A nanobody against a DUF1844 domain protein: mutations at the interface, trial by trial

The target is a DUF1844 domain-containing protein from an unclassified member of Candidatus Omnitrophota, and the stretch modelled here may be only one domain of it. DUF marks a domain of unknown function.

Target sequence: MFISSLSMQAMIAMGKLQNPVTNKTEKNMGQAKYLIDTLGILKEKTKGNLDKDEESILEDSLFNLRMAYVEEKEK

The site is built mostly from helices. One stretch offers I3, S4, S7, M8 and M11, and another runs from I57 through D60, S61, F63, N64, L65, M67 and A68 to V70 and E71. A loop adds K16, L17, Q18, P20 and N23. The surface is therefore largely nonpolar and rich in methionine, with acidic groups at D60 and E71.

The binder is a nanobody of 115 residues, numbered sequentially along the chain and not by an antibody scheme.

Starting binder sequence: QVQLVESGGGLVQAGGSLRLSCAASGFTISRRFPYWYRQAPGKEREWVAAIFSSGGTTEYADSVKGRFTISRDNAKNTVYLQMNSLKPEDTAVYYCYVPGPKGYWGQGTQVTVSA

This is the structural model for those sequences.
Amino acid sequence: MFISSLSMQAMIAMGKLQNPVTNKTEKNMGQAKYLIDTLGILKEKTKGNLDKDEESILEDSLFNLRMAYVEEKEK
Amino acid sequence: QVQLVESGGGLVQAGGSLRLSCAASGFTISRRFPYWYRQAPGKEREWVAAIFSSGGTTEYADSVKGRFTISRDNAKNTVYLQMNSLKPEDTAVYYCYVPGPKGYWGQGTQVTVSA
């Protein structure tokens, strides 16, 4: 829930999903980077303290969001 | 080679149902965030549905909530979009998408909903 909410917010910030209020895509790449970096810090601070499912969700989220960030940044 | 191939589109009457498939090859879909987008004639491509975690957290655009369901079958390396209670406004080319260096998009499958 928390990780998926941040992932969705990051995707909206990258312009990949429409903003649900305006129904338009808008970009704030600084906020996207902030959200992705926050998840990265969470991974480091929780290292060794997550069960296997929690660790996989966090790793998958960072991988997918970083790929989307690179894709959008290089447009 | 990474490839996404959509199928299952077609012509259907309003109120009907279709199930779209997106077969992935060259990578494993199970830990990716797959998306469905659509593009109606003369309009920008818009996001429709996504899966955000390996546990299956799903999100939908407001215009399709309660009518569309995104899912995946990891054994078949395939993503699905079940579309129920279809409306003429749902007429579009539907694309599956996965983030990548240039973005991985399928070729699209046409869905036409007649009144």
């Amino acid at each position: 829930m928390f990780i998926s909410s941040l992932s969705m917010q990051a995707m909206i910030a990258m312009g990949k999903l429409q903003n649900p209020v305006t129904n338009k895509t808008e970009k704030n790449m600084g906020q996207a980077k902030y959200l992705i970096d926050t998840l990265g810090i969470l991974k480091e601070k929780t290292k060794g303290n997550l069960d296997k499912d929690e660790e996989s969700i966090l790793e998958d989220s960072l991988f997918n969001l970083r790929m989307a960030y690179v894709e959008e940044k290089e447009k | 080679q990474v490839q996404l191939v959509e199928s299952g589109g077609g012509l259907v009457q309003a109120g009907g149902s279709l199930r779209l498939s997106c077969a992935a090859s060259g990578f494993t879909i199970s830990r990716r965030f797959p998306y469905w987008y659509r593009q109606a004639p003369g309009k920008e491509r818009e996001w429709v549905a996504a899966i955000f975690s390996s546990g299956g957290t799903t999100e939908y655009a407001d215009s399709v909530k309660g009518r569309f369901t995104i899912s995946r079958d990891n054994a078949k390396n395939t993503v699905y979009l079940q579309m129920n209670s279809l409306k003429p406004e749902d007429t579009a080319v539907y694309y599956c998408y996965v983030p990548g260096p240039k973005g991985y998009w399928g070729q699209g499958t046409q869905v036409t909903v007649s009144a």

Everything said here about structure and binding was computed, and nothing was measured. Each trial altered the best design found up to that point, called the running best, and was compared with it.

Trial 1 made the mutation R31L in CDR1 of the starting design. R31 formed a salt bridge with the target's D60, hydrogen-bonded to S56, and made a backbone hydrogen bond to N64. With R31L in place, the binder was predicted to underperform the running best by a wide margin, so the starting design stayed. The model did not settle on a reliable placement, so L31 has no contacts to report. The likely reason is charge: leucine cannot form a salt bridge with D60.

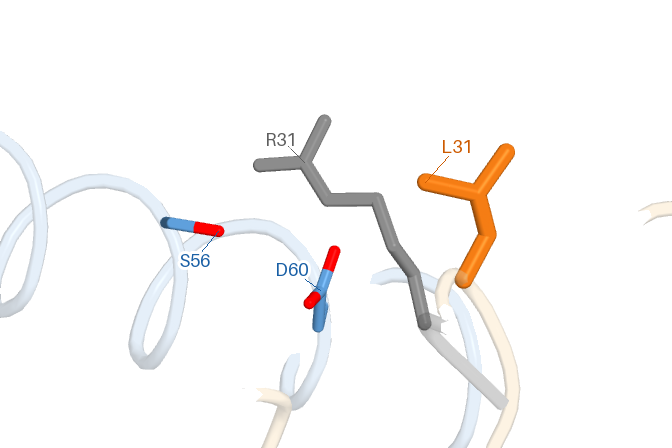
Close-up of R31L with the target's S56 and D60; the old side chain is gray, the new one orange and the target's residues blue. Throughout, dashed lines are the polar contacts of just the one model drawn; the discussion ignores those that don't recur across predictions.

Trial 2 made the mutation G103R in CDR3. G103 only grazed the target's E71. The predicted effect of G103R on binding was strongly detrimental, and the starting design was kept. Again no dependable arrangement of the complex emerged. Opposite charges would be expected to draw R103 towards E71, so charge does not account for the fall; the much larger side chain may simply not fit there.

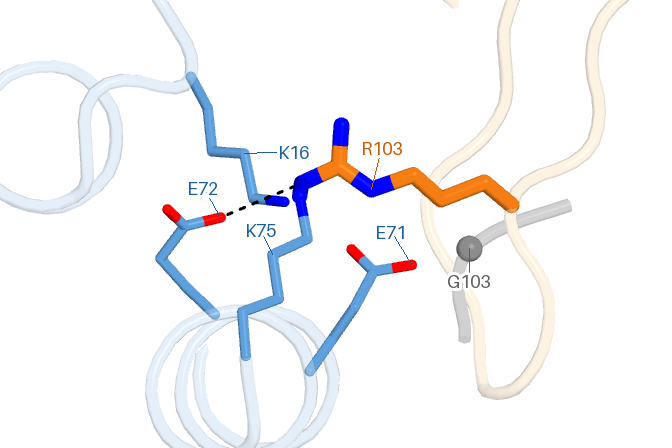
Close-up of G103R with the target's K16, E71, E72 and K75.

Trial 3 made the mutation Y35H in CDR1. Y35 rested against the target's M11 and L17, two nonpolar side chains. The Y35H variant was set against the running best, and its predicted binding to the target was found to be far inferior, so the starting design remained. No trustworthy pose was obtained. Histidine is more polar than tyrosine, which may suit this nonpolar pocket poorly.

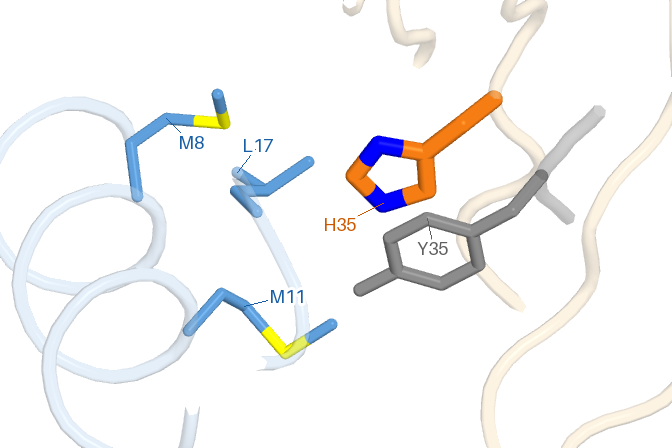
Close-up of Y35H with the target's M8, M11 and L17.

Trial 4 combined R31Q, F52L and Y97E. R31 held the polar contacts already described, F52 in CDR2 lay against the target's S7 and M8, and Y97 in CDR3 touched E71 and hydrogen-bonded to it. Computed scoring placed the triple mutant far below the running best, which was still the starting design. The binder could not be placed with confidence, and the trial cannot divide the blame among the three. Putting the negative charge of E97 near E71 is one plausible contributor.

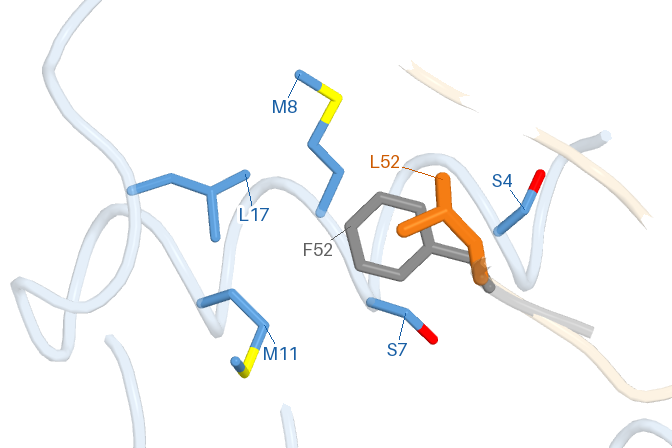
Close-up of F52L, the variant laid onto the earlier design's pose, with the target's S4, S7, M8, M11 and L17.

Trial 5 made the mutation P99K in CDR3. P99 sat against the target's M67 and A68. Applied to this binder, P99K was predicted to be severely detrimental to binding the target, and the starting design was retained. The modelled complex was too uncertain to yield new contacts. A charged side chain in place of a nonpolar one beside M67 and A68 may be part of the problem.

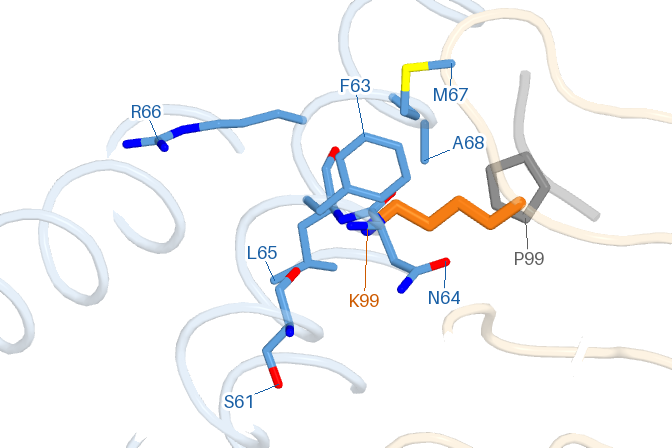
Close-up of P99K, the variant laid onto the earlier design's pose, with the target's S61, F63, N64, L65, R66, M67 and A68.

Trial 6 combined R32F in CDR1 with S54Y and T57L in CDR2. R32 lay against the target's F63, S54 came just within reach of I57 and D60, and T57 rested on S4. One would expect this variant, compared with the running best, to bind the target more weakly, and the starting design was kept. F32 still met F63, Y54 touched D60 only lightly, and L57 had just a loose hold on M1 and S4. Nearby, R31 gained contact with F63 but no longer lay against D60. The three mutations came together, so none can be singled out.

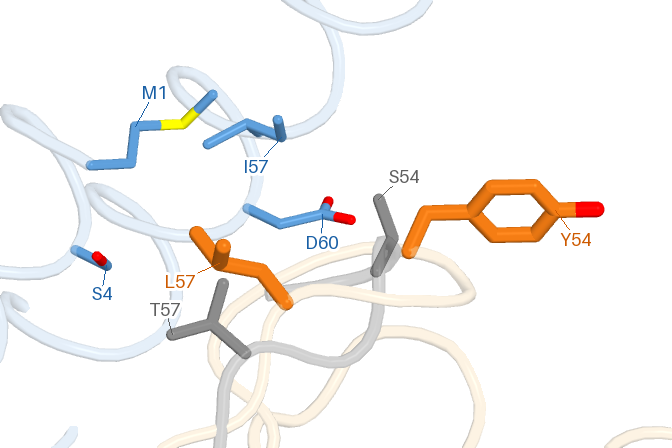
Close-up of S54Y and T57L with the target's M1, S4, I57 and D60.

Trial 7 made the mutation Y35M, returning to the CDR1 position that touched the target's M11 and L17. With Y35M in place, the binder was predicted to outbind the running best, and it became the new one. M35 kept both contacts. Around it, F33 reached S7 and L65, and T57 gained a hydrogenbond to S4, while P99 lost its contact with M67. Methionine is nonpolar and flexible, which probably suits M11 and L17.

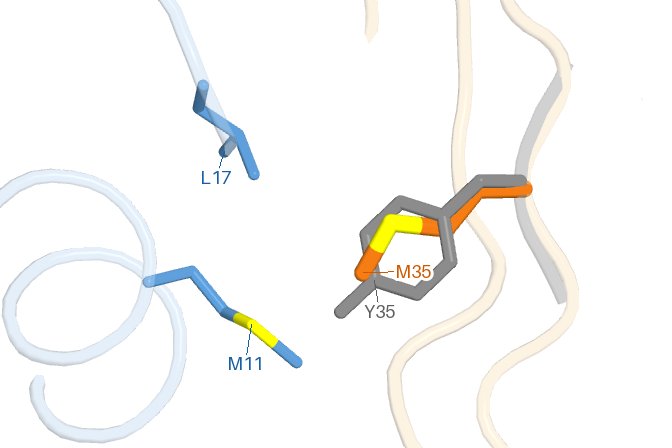
Close-up of Y35M with the target's M11 and L17.

Trial 8 added F33W, G55F and K102R to the Y35M design. F33 in CDR1 touched the target's S7, S61, N64 and L65 and made a backbone hydrogen bond to N64. G55 in CDR2 came near I57, and K102 in CDR3 came near E71, neither with much contact. The predicted effect of the three together was favorable, and the triple mutant became the running best. W33 kept the backbone hydrogen bond and lay against M11, S61, N64 and L65, while F55 covered M1, I3, S4, S7 and I57. R102 still only brushed E71. The broad nonpolar contact made by F55 is a likely contributor, though this trial does not isolate it.

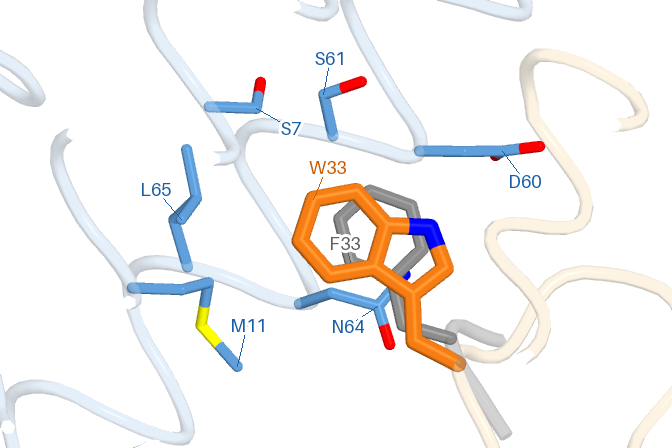
Close-up of F33W with the target's S7, M11, D60, S61, N64 and L65.

Trial 9 combined M35Y, F52L and F55G, so two positions went back to their starting residues. In the running best, M35 touched the target's M11, F52 touched M8 and L17, and F55 spanned M1, I3, S4, S7 and I57. The variant was set against the running best, and its predicted binding was found to be far inferior; the trial 8 design stayed. Y35 still met M11, but L52 kept only M8, and G55 had no lasting contact. The smaller side chains at 52 and 55 probably left nonpolar surface uncovered, though their shares cannot be separated.

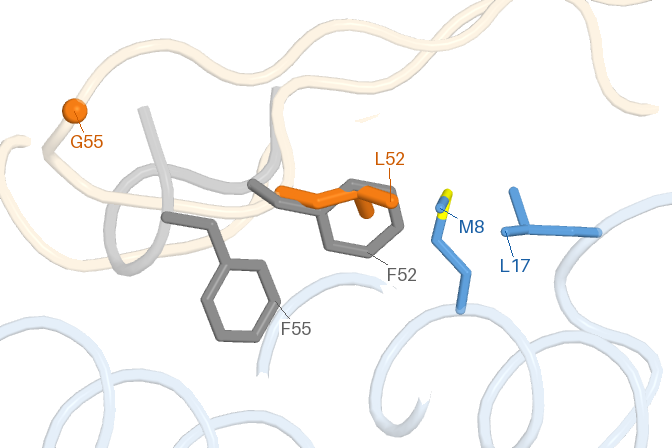
Close-up of F55G and F52L, the old binder laid onto the new pose, with the target's M8 and L17.

Trial 10 combined S54G, F55M and G103N. S54 lightly touched the target's I57, D60 and S61, F55 held its broad nonpolar contact, and G103 skimmed E71. Computed scoring placed the variant far below the running best, and the trial 8 design was kept. No firm pose resulted, so the contacts cannot show which mutation did the harm. Methionine is nonpolar, as phenylalanine is, but it lacks the aromatic ring.

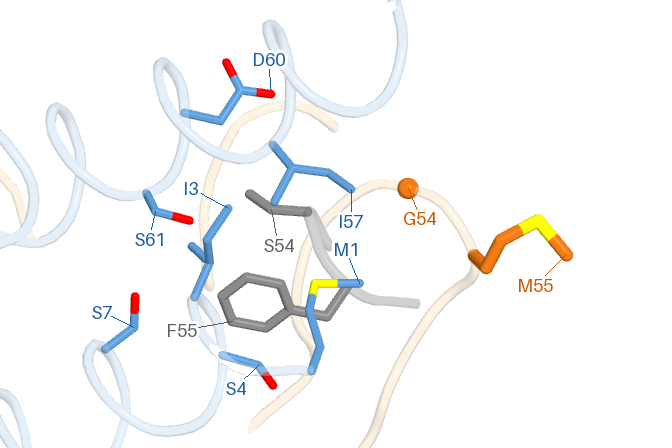
Close-up of F55M and S54G, the variant laid onto the earlier design's pose, with the target's M1, I3, S4, S7, I57, D60 and S61.

Trial 11 combined S54E, P99V and P101Y. S54 had its light contacts with the target's I57, D60 and S61. P99 rested on N64 and A68, and P101 lay against M67 and made a hydrogen bond, backbone to backbone, with E71. The combination was predicted to be severely detrimental to binding, and the trial 8 design stayed. V99 kept the contacts of P99, but E54 held nothing steadily and Y101 kept only a faint touch on E71. W33 also lost its backbone hydrogen bond to N64. A negative charge at 54, close to D60, may have contributed.

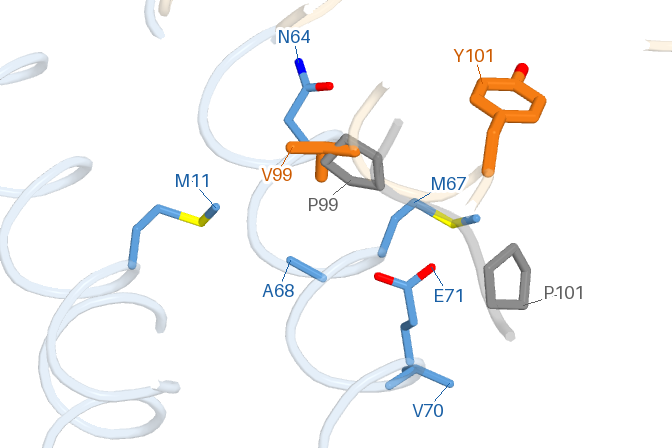
Close-up of P99V and P101Y with the target's M11, N64, M67, A68, V70 and E71.

Trial 12 made the mutation F52L alone. F52 lay against the target's M8 and L17. One would expect the F52L variant, compared with the running best, to bind the target more weakly, and the trial 8 design was retained. L52 kept M8 but lost L17. The binder's D62 exchanged a side-chain hydrogen bond to N23 for a backbone one to Q18. Leucine is smaller than phenylalanine and has no ring, which probably explains the lost contact.

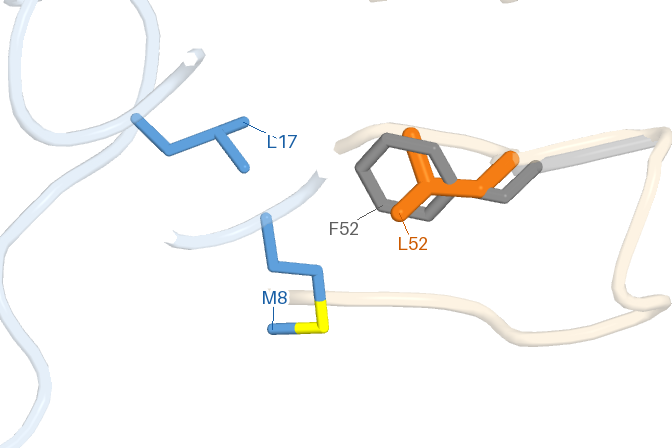
Close-up of F52L with the target's M8 and L17.

Trial 13 made the mutation P99L. P99 touched the target's N64 and A68. With P99L in place, the binder was predicted to underperform the running best by a wide margin, and the trial 8 design stayed. L99 kept both contacts and added M11, yet W33 lost its backbone hydrogen bond to N64, F55 lost M1, and the binder's D62 lost its hydrogen bond to N23. More nonpolar contact at 99 did not help, and the contacts do not fully explain so large a fall.

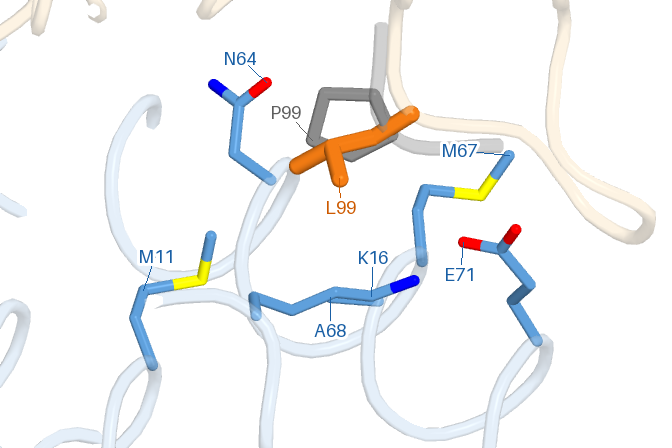
Close-up of P99L with the target's M11, K16, N64, M67, A68 and E71.

Trial 14 made the mutation S30G in CDR1. S30 had no steady contact with the target. The predicted effect of S30G on binding was favorable, and the variant became the running best. G30 did not touch the target either. Elsewhere, W47 regained a backbone hydrogen bond to Q18, while P99 lost contact with A68, and P101 and the binder's D62 lost hydrogen bonds. The contacts offer no clear reason for the gain; any effect of G30 must be indirect.

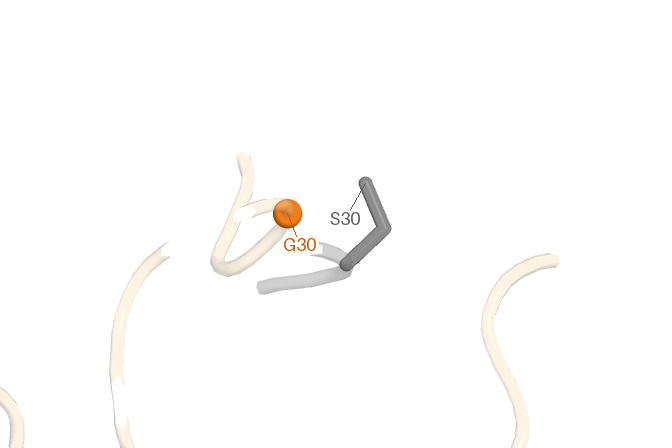
Close-up of S30G, where no target residue is close enough to be drawn.

Trial 15 made the mutation P99D. In the new running best, P99 made only slight contact with the target's N64 and M67. The P99D variant was set against that design, and its predicted binding was found to be far inferior, so the trial 14 design stayed. The model offered no reliable pose. Aspartate brings a negative charge to a spot that held a nonpolar residue, but with so little contact beforehand, the size of the drop remains unexplained.

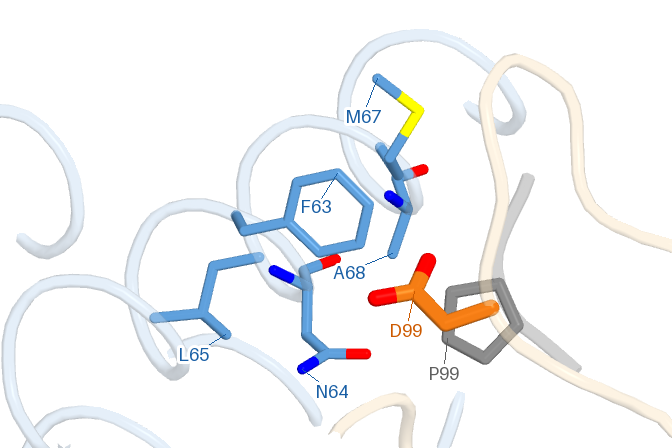
Close-up of P99D, the variant laid onto the earlier design's pose, with the target's F63, N64, L65, M67 and A68.

Trial 16 combined R31Y, W33T and Y97E. R31 held its salt bridge with the target's D60 and touched F63. W33 covered M11, S61, N64 and L65, and both residues made backbone hydrogen bonds to N64. Y97 lay against K16 and E71 and hydrogen-bonded to E71. Computed scoring placed the variant far below the running best, and the trial 14 design was kept. The complex could not be modelled with confidence. The lost positive charge at 31 is a likely contributor, but all three positions changed at once.

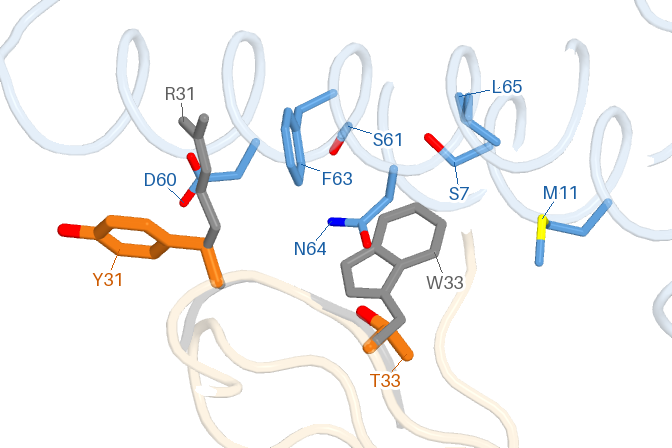
Close-up of W33T and R31Y, the variant laid onto the earlier design's pose, with the target's S7, M11, D60, S61, F63, N64 and L65.

Trial 17 made the mutation F55G alone. F55 lay across the target's I3, S4, S7, I57 and S61. Applied to this binder, F55G was predicted to be detrimental to binding the target, and the trial 14 design stayed. G55 made no steady contact. W33 picked up S7, but R31 no longer rested against D60, and W105 lost a hydrogen bond to E71. Glycine has no side chain with which to cover the nonpolar surface, which is the probable reason.

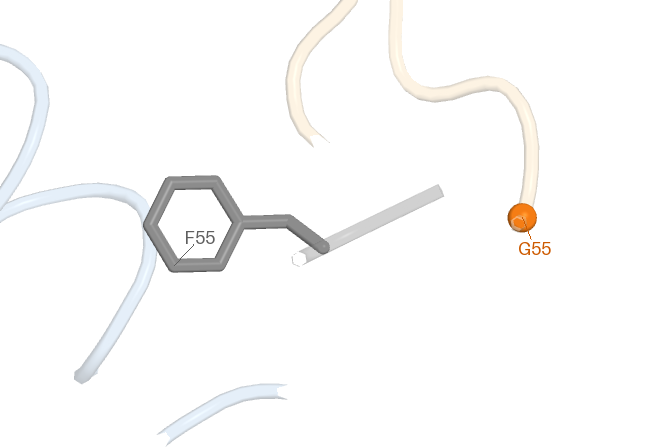
Close-up of F55G, the old binder laid onto the new pose, where no target residue is close enough to be drawn.

Trial 18 made the mutation Y97L. Y97 touched the target's K16 and E71 and hydrogen-bonded to E71. One would expect the Y97L variant, compared with the running best, to bind the target much more weakly, and the trial 14 design was retained. L97 held no lasting contact, and W47 lost both its contact with Q18 and its backbone hydrogen bond there. Leucine's side chain cannot form hydrogen bonds, which probably matters beside E71.

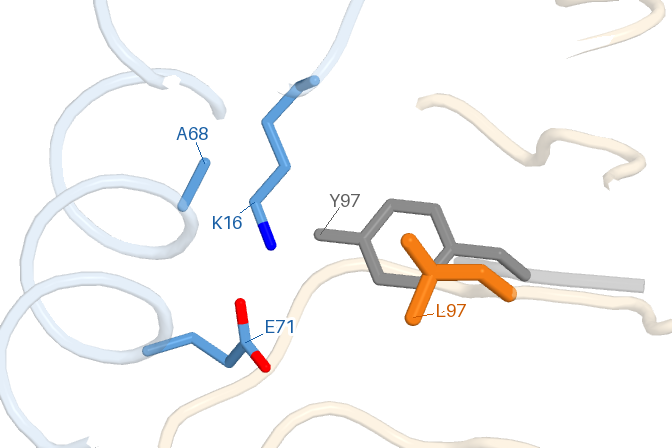
Close-up of Y97L with the target's K16, A68 and E71.

Trial 19 combined Y97R, P99F and G103D. Y97 had the contacts just described, while P99 and G103 each made only slight ones. With all three in place, the binder was predicted to underperform the running best by a wide margin, and the trial 14 design stayed. The binder shifted on the target. R97 hydrogen-bonded to the backbone of K16 but lost E71, and F99 gained broad contact with M11, K16, N64, L65 and A68. R32 lost F63, W33 lost its backbone hydrogen bond to N64, and Y37 lost its hydrogen bond to the backbone of K16. The new contact at 99 evidently did not make up for the rest, though no single mutation can be blamed.

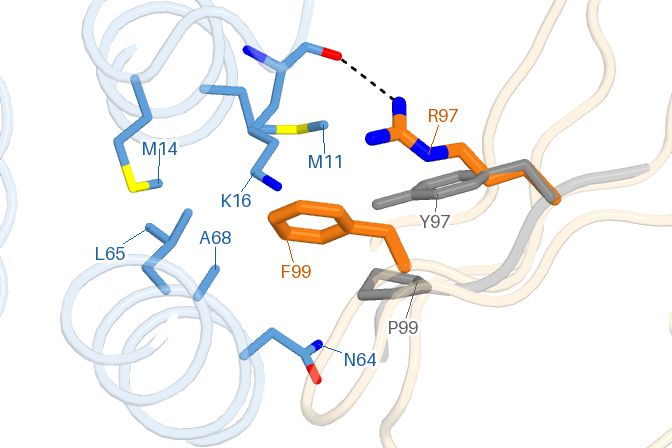
Close-up of P99F and Y97R, the old binder laid onto the new pose, with the target's M11, M14, K16, N64, L65 and A68.

The best design overall was therefore the one from trial 14, which carries S30G, F33W, Y35M, G55F and K102R. It was predicted to bind far better than the starting design.

Final binder sequence: QVQLVESGGGLVQAGGSLRLSCAASGFTIGRRWPMWYRQAPGKEREWVAAIFSSFGTTEYADSVKGRFTISRDNAKNTVYLQMNSLKPEDTAVYYCYVPGPRGYWGQGTQVTVSA

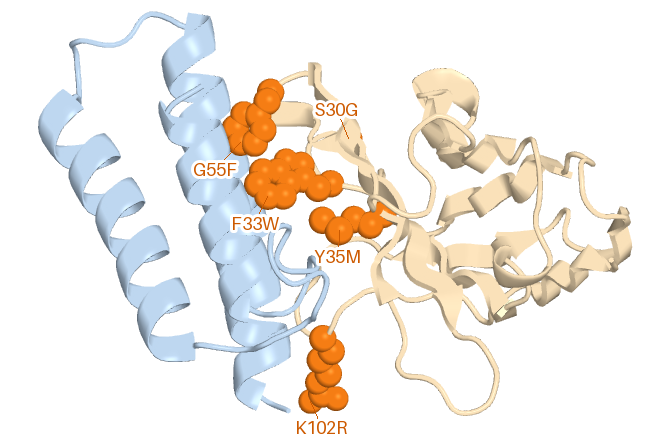
The whole final complex, with the target pale blue, the binder pale orange, and the side chains that differ from the start shown as orange spheres.

What this target wants from a binder, as far as the predictions go, is a broad nonpolar face with a few well-placed polar contacts. Position 31 favors arginine, whose positive charge meets D60: leucine alone did badly, as did the combinations containing glutamine or tyrosine. Position 35 favors methionine against M11; tyrosine was serviceable at the start, and histidine fared badly. Position 52 favors phenylalanine over the smaller leucine. Position 55 favors a large aromatic side chain over I3, S4, S7 and I57, since removing it alone weakened predicted binding. Tryptophan at 33 fits the same picture, but it was never tested by itself.

In CDR3, position 97 favors tyrosine, which combines a ring with a hydrogen bond to E71. Leucine alone was much worse, and glutamate and arginine appeared only in losing combinations. Position 99 favors proline: lysine, leucine and aspartate each cost a great deal alone, even though leucine added contact, so filling that space with a larger side chain is not a safe plan. Position 103 favors glycine, with arginine clearly poor and asparagine and aspartate seen only in losing combinations. Changes at 54 also appeared only in losing combinations, so serine is the cautious choice there. Glycine at 30 helped without touching the target, a reminder that contacts do not account for everything. The predictions advise against giving up the charge at 31, trimming the aromatic residues of CDR2, or altering P99 and G103.